User: What chemical problem does this site on the conserved archaeal protein from Sulfolobus acidocaldarius pose for an 83-residue minibinder?

The target sequence is: MTSDLKLLYEGKHICPVCSNNSMWIRQYSYEAPKAGVLLLMVFECESCGYRIRDVKPFEEGKPIKIILKVENEEDLRSILYRSPYANVIIPELGVEALSKEAYQGVITTVEGLLEILLDNMGELCENNGCQDIEKAKKGELPFTLIIEDQSGLSYVESKKASVTQL

The starting binder is: GKKTYKFEIDTEKQTANVFEIDENGTVKEEMGGEKLTEEDANELIDIIIEAILDYRKNGYSKEAIDELWDSLFEAMDILLRLQ

Folding the sequences together gives this model.
Amino acid sequence: MTSDLKLLYEGKHICPVCSNNSMWIRQYSYEAPKAGVLLLMVFECESCGYRIRDVKPFEEGKPIKIILKVENEEDLRSILYRSPYANVIIPELGVEALSKEAYQGVITTVEGLLEILLDNMGELCENNGCQDIEKAKKGELPFTLIIEDQSGLSYVESKKASVTQL
Amino acid sequence: GKKTYKFEIDTEKQTANVFEIDENGTVKEEMGGEKLTEEDANELIDIIIEAILDYRKNGYSKEAIDELWDSLFEAMDILLRLQ
Repeated sequence: MTSDLKLLYEGKHICPVCSNNSMWIRQYSYEAPKAGVLLLMVFECESCGYRIRDVKPFEEGKPIKIILKVENEEDLRSILYRSPYANVIIPELGVEALSKEAYQGVITTVEGLLEILLDNMGELCENNGCQDIEKAKKGELPFTLIIEDQSGLSYVESKKASVTQL
Repeated sequence: GKKTYKFEIDTEKQTANVFEIDENGTVKEEMGGEKLTEEDANELIDIIIEAILDYRKNGYSKEAIDELWDSLFEAMDILLRLQ
């Protein structure tokens, strides 16, 4: 019987529900005798009690690619966690947001992620370059959200999301 | 039929009682209430994770699954203190 519980990540983030800086994201690997290596995800806001708790198969050190087709308002409201090591790609919008040296990650909605991208592009939005992102944020333009994460720790809370190991 | 589990975990005393209850109401004790060794805590975590996966597969309520997660956190706390 082998059972090593290992803390992989622990960080405090702004809660996507109550906006307080009290959303704890903790992720563990656990080697179960019958189920193999598992990722235990324990996300909880100490202020409002919003939480995500999940377990899934995991292979430490394997990059993942998450794809979500965002077609409606429900998709825009999907909660996601972008780890510090994750890139975001939205081909229809020409978006490629790379992780940065000091990036702490974020837990937010798909719409909230677009808002963050718009804020970061500020001066670069001279012409019509950001108008498609504005339309996408409002649900007026379907797009494909791609998260590529070398740590494997990013998560999208949607039944429509597909996850592939790279 | 569906199986259910009852977990009685005391993180301060580091003890656990684990019962498996089958569809007929027959109770099988999986773990007694003595202080856990590190090996016992690992076995407890294994049992709770299997219960969570089984509950998901068999369509148990969110509340029932949440109770198992609460037990899992207690078991994890015990294991981490013992290591």

Expert: The site mixes greasy and charged side chains, so a binder has to cover the former while finding partners for the latter. The target's strands offer Leu5, Tyr28, Tyr30, Leu38, Leu40 and Val55, along with Arg53 and Asp54. The starting binder meets them with two helices: the first lies against Tyr30 and Leu38 and reaches Asp54, while the second spans Arg53 to Leu5. Every structure and outcome here is computed, and none rests on a binding measurement.

User: True or false: with binder Ile45 to Met, Leu53 to Asp and Asp66 to Tyr, the design is predicted to bind less well than the starting one.

Expert: True, it is predicted to bind far less well, with no reliable placement on the target. In the first helix, Ile45 rests on the target's Tyr30 and Leu53 grazes Val55; in the second, Asp66 forms a salt bridge with Arg53. The substitutions remove that bridge and put a charge beside a greasy valine. Either could hurt, but their effects cannot be separated.

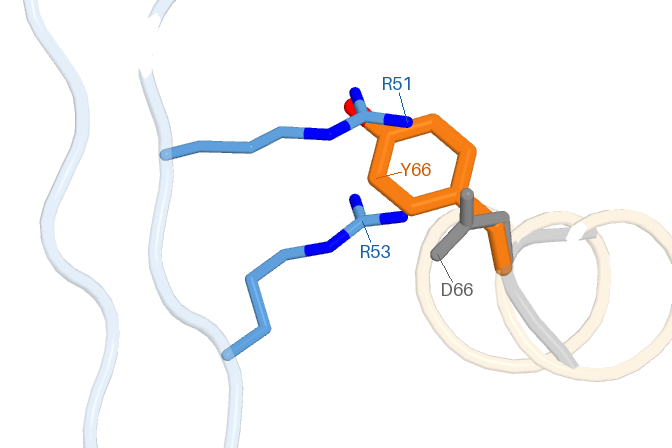
Asp66 to Tyr, laid onto the earlier pose near target Arg51 and Arg53, with the old side chain gray, the new one orange and target residues blue. Only one of the repeated predictions is pictured each time, with dashes for its possible hydrogen bonds; some don't hold up in repeat predictions, and the text doesn't count them.

User: Is a design with Ile52 to Thr and Arg56 to Phe predicted to improve on the running best, still the starting binder?

Expert: No, it is a large predicted step backward, with no dependable pose. Both positions are in the first helix. Ile52 only brushes the target's Val55, but Arg56 pairs with Asp54 and hydrogen-bonds to the Val55 backbone. Phenylalanine can do neither, which may explain the loss, though threonine could contribute.

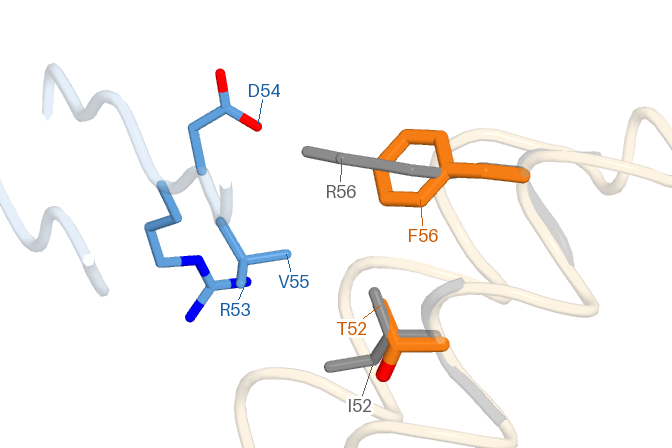
Arg56 to Phe and Ile52 to Thr, laid onto the earlier pose beside target Arg53, Asp54 and Val55.

User: Could Leu53 to Phe and Asp77 to Glu give the binder a tighter hold?

Expert: Yes, the predicted hold is tighter, and this becomes the running best. Where leucine hardly reaches the target's Val55, Phe53 settles against both Val55 and Leu38, so the larger ring plausibly fills a hydrophobic gap. Position 77, in the second helix, has no lasting target contact either way. That points to phenylalanine, although the two are not tested apart.

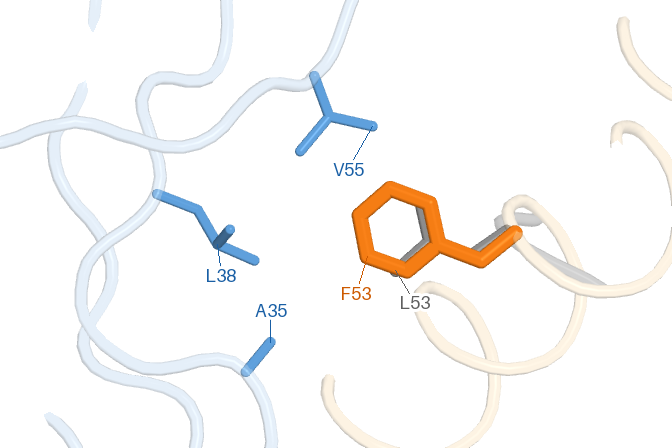
Leu53 to Phe, with target Ala35, Leu38 and Val55.

User: Is the variant with Asn42 to Lys and Ile45 to Val a stronger binder than the running best?

Expert: No, it is predicted to be much weaker, and its placement is uncertain. In the first helix, Asn42 touches the target's Ser3 and has a backbone hydrogen bond with Tyr30, while Ile45 leans on that tyrosine. Valine is shorter and lysine adds charge, but the contacts do not explain so large a drop.

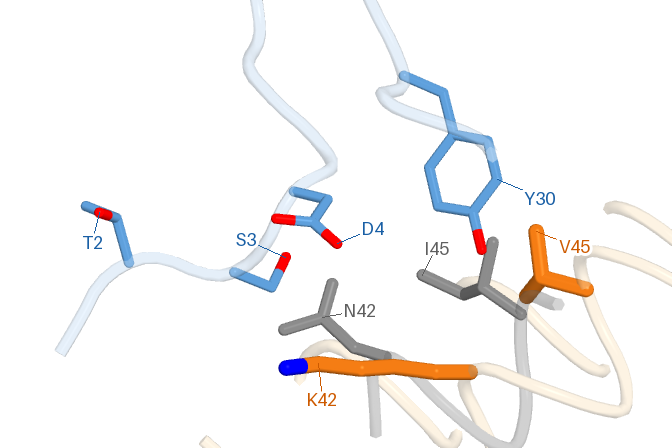
Asn42 to Lys and Ile45 to Val, near target Ser3, Asp4 and Tyr30.

User: True or false: Ile45 to Arg, Asp46 to Trp and Arg56 to Leu weaken the predicted binding.

Expert: True, predicted binding falls sharply, and no convincing pose emerges. The binder's Asp46 hydrogen-bonds to the target's Tyr30 and sits against Pro33. Bulky tryptophan there and charged arginine at 45 probably disturb the fit around Tyr30, while leucine at 56 cannot pair with Asp54.

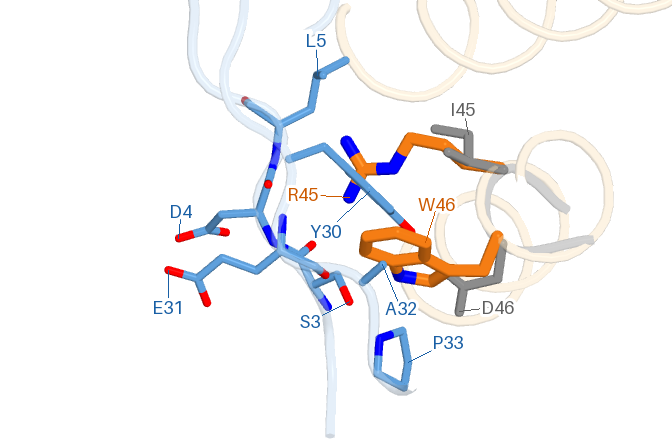
Asp46 to Trp and Ile45 to Arg, laid onto the earlier pose near target Tyr30, Ala32 and Pro33.

User: Would Ile49 to Gln, Asp70 to Glu and Gln83 to Asn be an improvement?

Expert: No, the prediction is far worse, without a trustworthy pose. Ile49, in the first helix, lies against the target's Tyr30 and Leu38, a greasy setting that probably suits a polar amide poorly. Asp70, in the second, pairs with Arg53, and glutamate keeps the charge but alters the reach. The terminal Gln83 only skims target residues 3 to 5. No single cause is isolated.

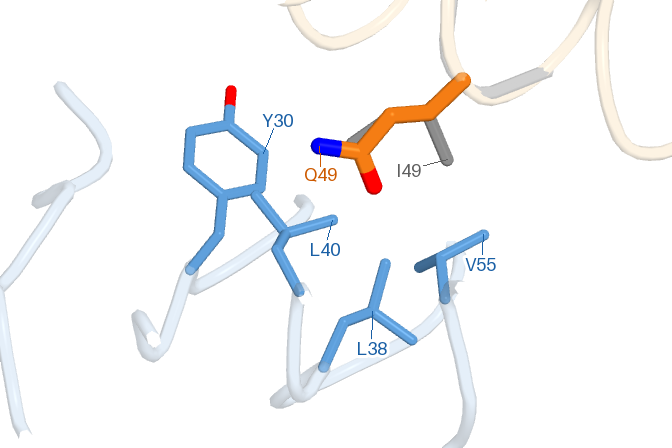
Ile49 to Gln, laid onto the earlier pose among target Tyr30, Leu38, Leu40 and Val55.

User: Could Asp46 to Gly, Asp66 to Gly and Leu80 to Phe tighten the hold?

Expert: No, the modelled hold is looser. Gly46 has a backbone hydrogen bond with the target's Tyr30 but loses the Pro33 contact, and Gly66 gives up the salt bridge to Arg53. In the second helix, Phe80 keeps leucine's contact with Leu5 and adds Tyr28. Any benefit seems outweighed by the lost aspartates, and glycine also tends to destabilize helices.

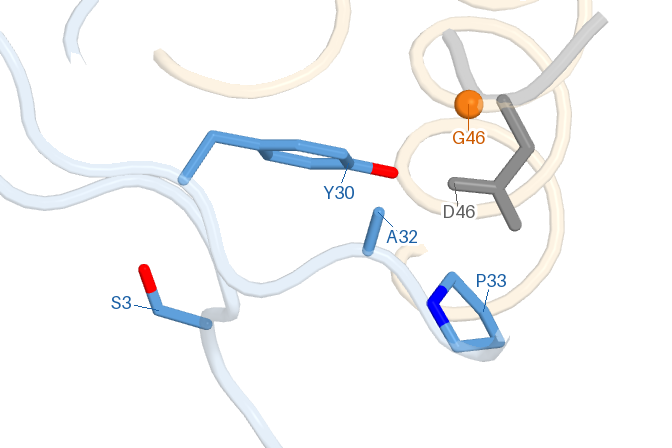
Asp46 to Gly, near target Tyr30, Ala32 and Pro33.

User: Does the variant with Glu38 to Phe, Glu50 to Arg and Arg56 to Tyr bind more strongly?

Expert: No, it is computed to be far weaker. In the first helix, position 38 trades the target's Thr2 for Ser3, and Arg50 puts a positive charge near Lys34, which glutamate only grazes in the running best. Tyr56 hydrogen-bonds to the Arg53 backbone but loses arginine's links to Asp54 and Val55. The binder's Asp46 also gives up its bond to Tyr30 for contacts with Ala32 and Lys34. Repulsion and lost polar pairings are plausible causes.

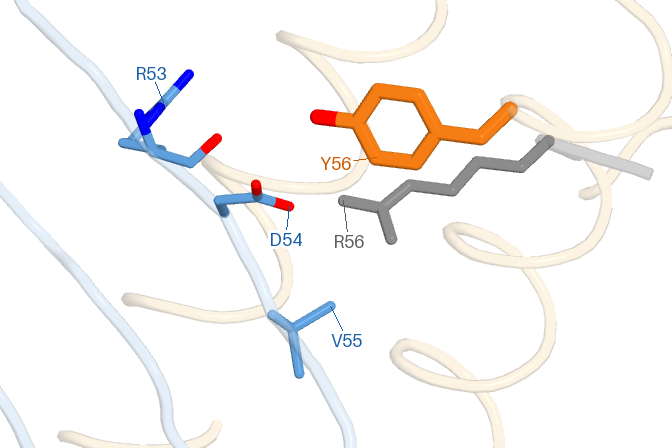
Arg56 to Tyr, beside target Arg53, Asp54 and Val55.

User: True or false: with Glu50 to Gln, Asp66 to Ser and Leu80 to Val, the binder no longer binds as well as the running best.

Expert: True, it is expected to bind much less well, and in a different pose. Gln50 now meets the target's Pro16, Ser66 hydrogen-bonds to Tyr85, and Val80 touches Tyr9. Losing the charge that pairs with Arg53 and shortening the side chain on Leu5 may leave too little to hold the original arrangement.

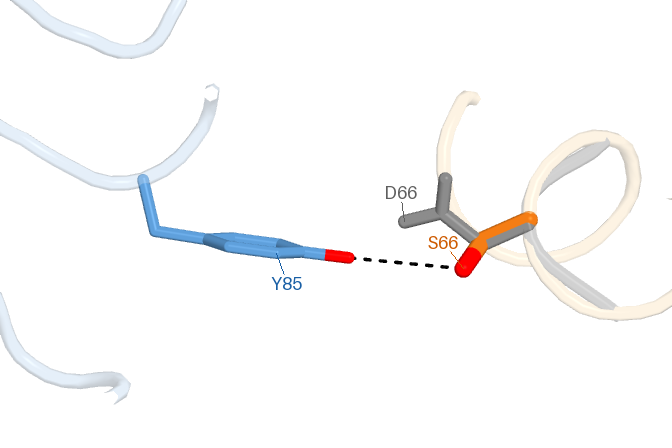
Asp66 to Ser near target Tyr85, with the old binder laid onto the new pose.

User: Are Ile49 to Tyr, Trp69 to Arg and Asp70 to Glu predicted to improve matters?

Expert: No, they are a big predicted setback, leaving no credible pose. Trp69, in the second helix, lies across the target's Arg53, Asp54 and Val55. Arginine gives up that broad ring and brings like charge toward Arg53. Tyrosine may also crowd Ile49's space by Tyr30 and Leu38, and Glu70 could shift the salt bridge.

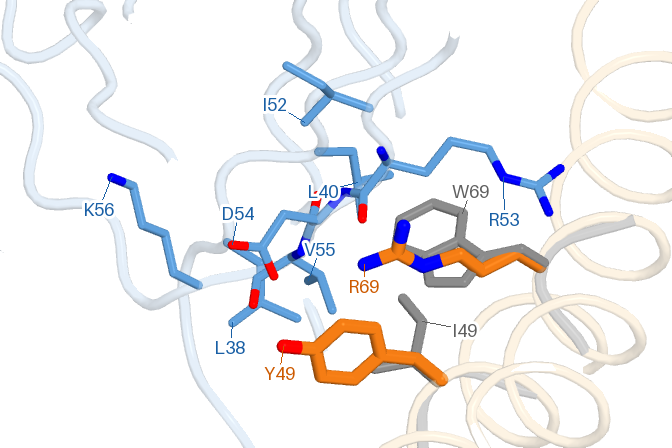
Trp69 to Arg and Ile49 to Tyr, laid onto the earlier pose near target Leu38, Arg53, Asp54 and Val55.

User: Could Arg56 to Lys and Leu80 to Tyr give a tighter hold?

Expert: No, the predicted hold stays similar, so the running best stands. The pose changes, however. Lys56 leaves the target's Asp54 and Val55 and just brushes Tyr50. Tyr80, instead of resting on Leu5, contacts Leu8, Ser29, Val37 and Phe58 and hydrogen-bonds to Glu31. The tie therefore does not show that lysine can do arginine's job at the original site.

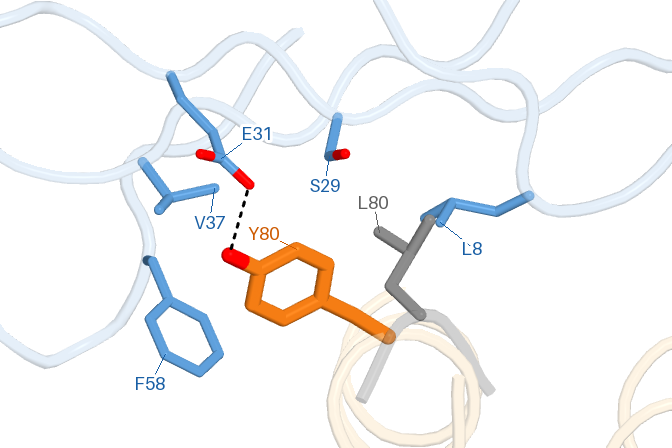
Leu80 to Tyr among target Leu8, Ser29, Glu31, Val37 and Phe58, with the old binder laid onto the new pose.

User: Is the variant with Arg56 to Tyr and Gln83 to Met stronger?

Expert: No, it is predicted to be much weaker, with no settled placement. Gln83 has only a glancing contact with the target's Ser3, Asp4 and Leu5, so losing Arg56's bonds to Asp54 and Val55 is the likelier cause, though methionine cannot be ruled out.

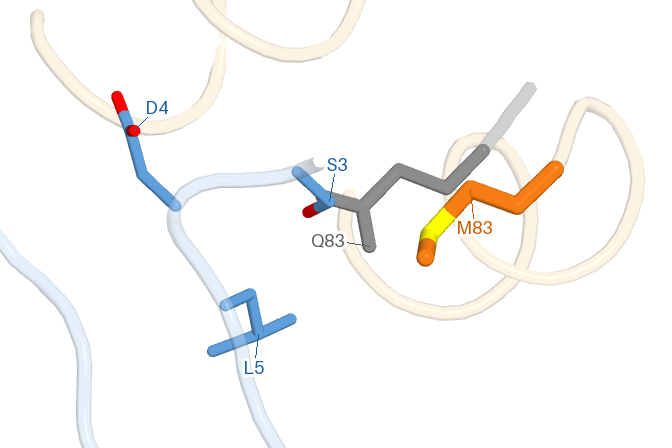
Gln83 to Met, beside target Ser3, Asp4 and Leu5.

User: True or false: Asp46 to Trp, Ile49 to Trp and Met76 to Tyr reduce predicted binding.

Expert: True, predicted binding drops steeply, and the pose becomes unreliable. Asp46 and Ile49 already meet the target's Tyr30, and Met76, in the second helix, fits against Leu5, Tyr28 and Leu40. Large, rigid rings probably overfill these occupied spaces.

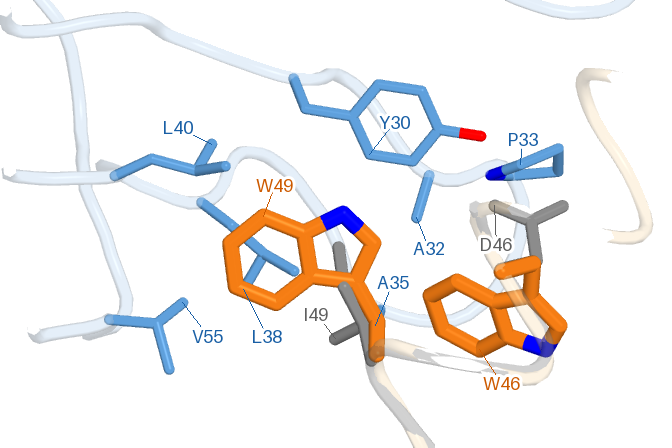
Ile49 to Trp and Asp46 to Trp, near target Tyr30, Pro33 and Leu38.

User: Do Glu38 to Lys, Asn42 to Lys and Ile45 to Val improve on the running best?

Expert: Yes, this is a predicted improvement and the new running best. Lys38 hydrogen-bonds to the backbone of the target's Thr2, which glutamate merely touches. Lys42 keeps the backbone bond with Tyr30, contacts Asp4, and adds hydrogen bonds to Tyr30 and the Glu31 backbone. Val45 still rests on Tyr30, and the binder's Gln83 gains bonds to the backbone of Asp4 and Leu5.

Without Lys38, the other two substitutions fare very badly, so it makes the difference in this combination. Perhaps Glu38, a helical turn away, would otherwise draw Lys42 from the target.

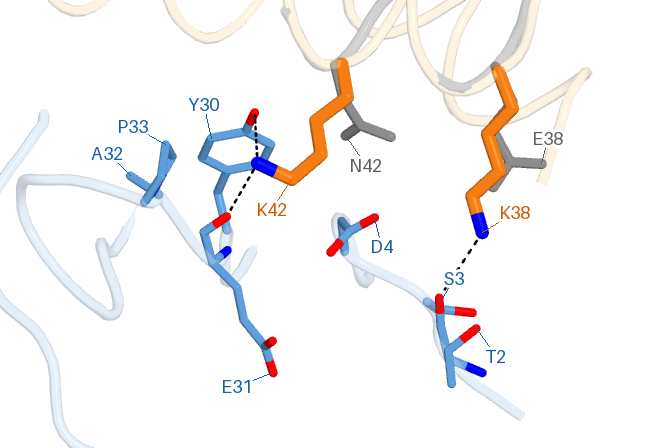
Asn42 to Lys and Glu38 to Lys, near target Thr2, Asp4, Tyr30 and Glu31.

User: Could Lys62 to Gln and Phe73 to Leu tighten the hold?

Expert: Yes, the computed hold is tighter, and both are carried forward. Both lie in the second helix. Position 62 has no persistent target contact before or after, and Leu73 sits against the target's Val42 just as phenylalanine does. The contacts do not explain the gain.

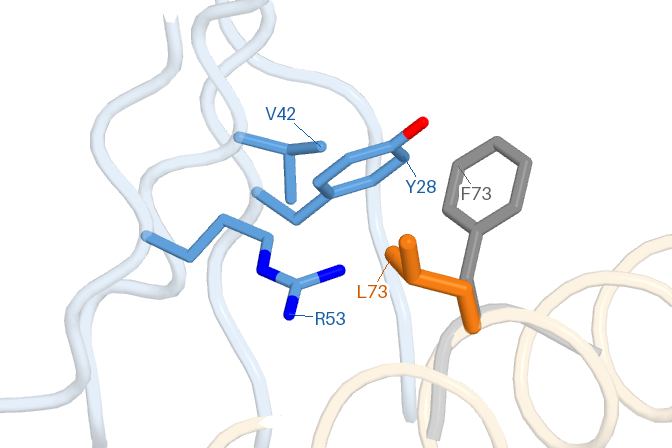
Phe73 to Leu, with target Tyr28, Val42 and Arg53.

User: Which design is best overall?

Expert: That last one, which is predicted to bind far better than the start, with a confidently modelled interface. It carries Glu38 to Lys, Asn42 to Lys, Ile45 to Val, Leu53 to Phe, Lys62 to Gln, Phe73 to Leu and Asp77 to Glu.

Its sequence is: GKKTYKFEIDTEKQTANVFEIDENGTVKEEMGGEKLTKEDAKELVDIIIEAIFDYRKNGYSQEAIDELWDSLLEAMEILLRLQ

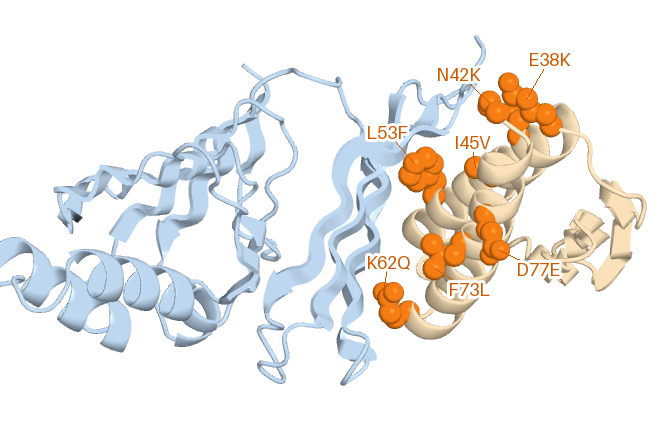
The final complex, with the target pale blue, the binder pale orange and side chains that differ from the start as orange spheres.

User: What does this target want from a binder?

Expert: The predictions favor closely fitted hydrophobic side chains bordered by matched charges. On the binder's first helix, Val45 and Ile49 cover the target's Tyr30, and Phe53 spans Leu38 and Val55. On the second, Trp69 lies over target residues 53 to 55, Leu73 meets Val42, and Met76, Leu79 and Leu80 gather around Leu5.

For polar contacts, they favor the binder's Arg56 against the target's Asp54, Asp66 and Asp70 against Arg53, and Asp46 against Tyr30. Asp66 also reaches Arg51 in the final design. Lys42 is favored when accompanied by Lys38, and Gln83 bonds to the backbone near the target's N-terminus.

The predictions disfavor removing those salt bridges, placing positive charge near the target's Lys34 or Arg53, making binder position 49 polar, or putting large rings at 46, 49 and 76. Because the substitutions come in groups, these are preferences inferred from combinations, and each position's own share remains uncertain.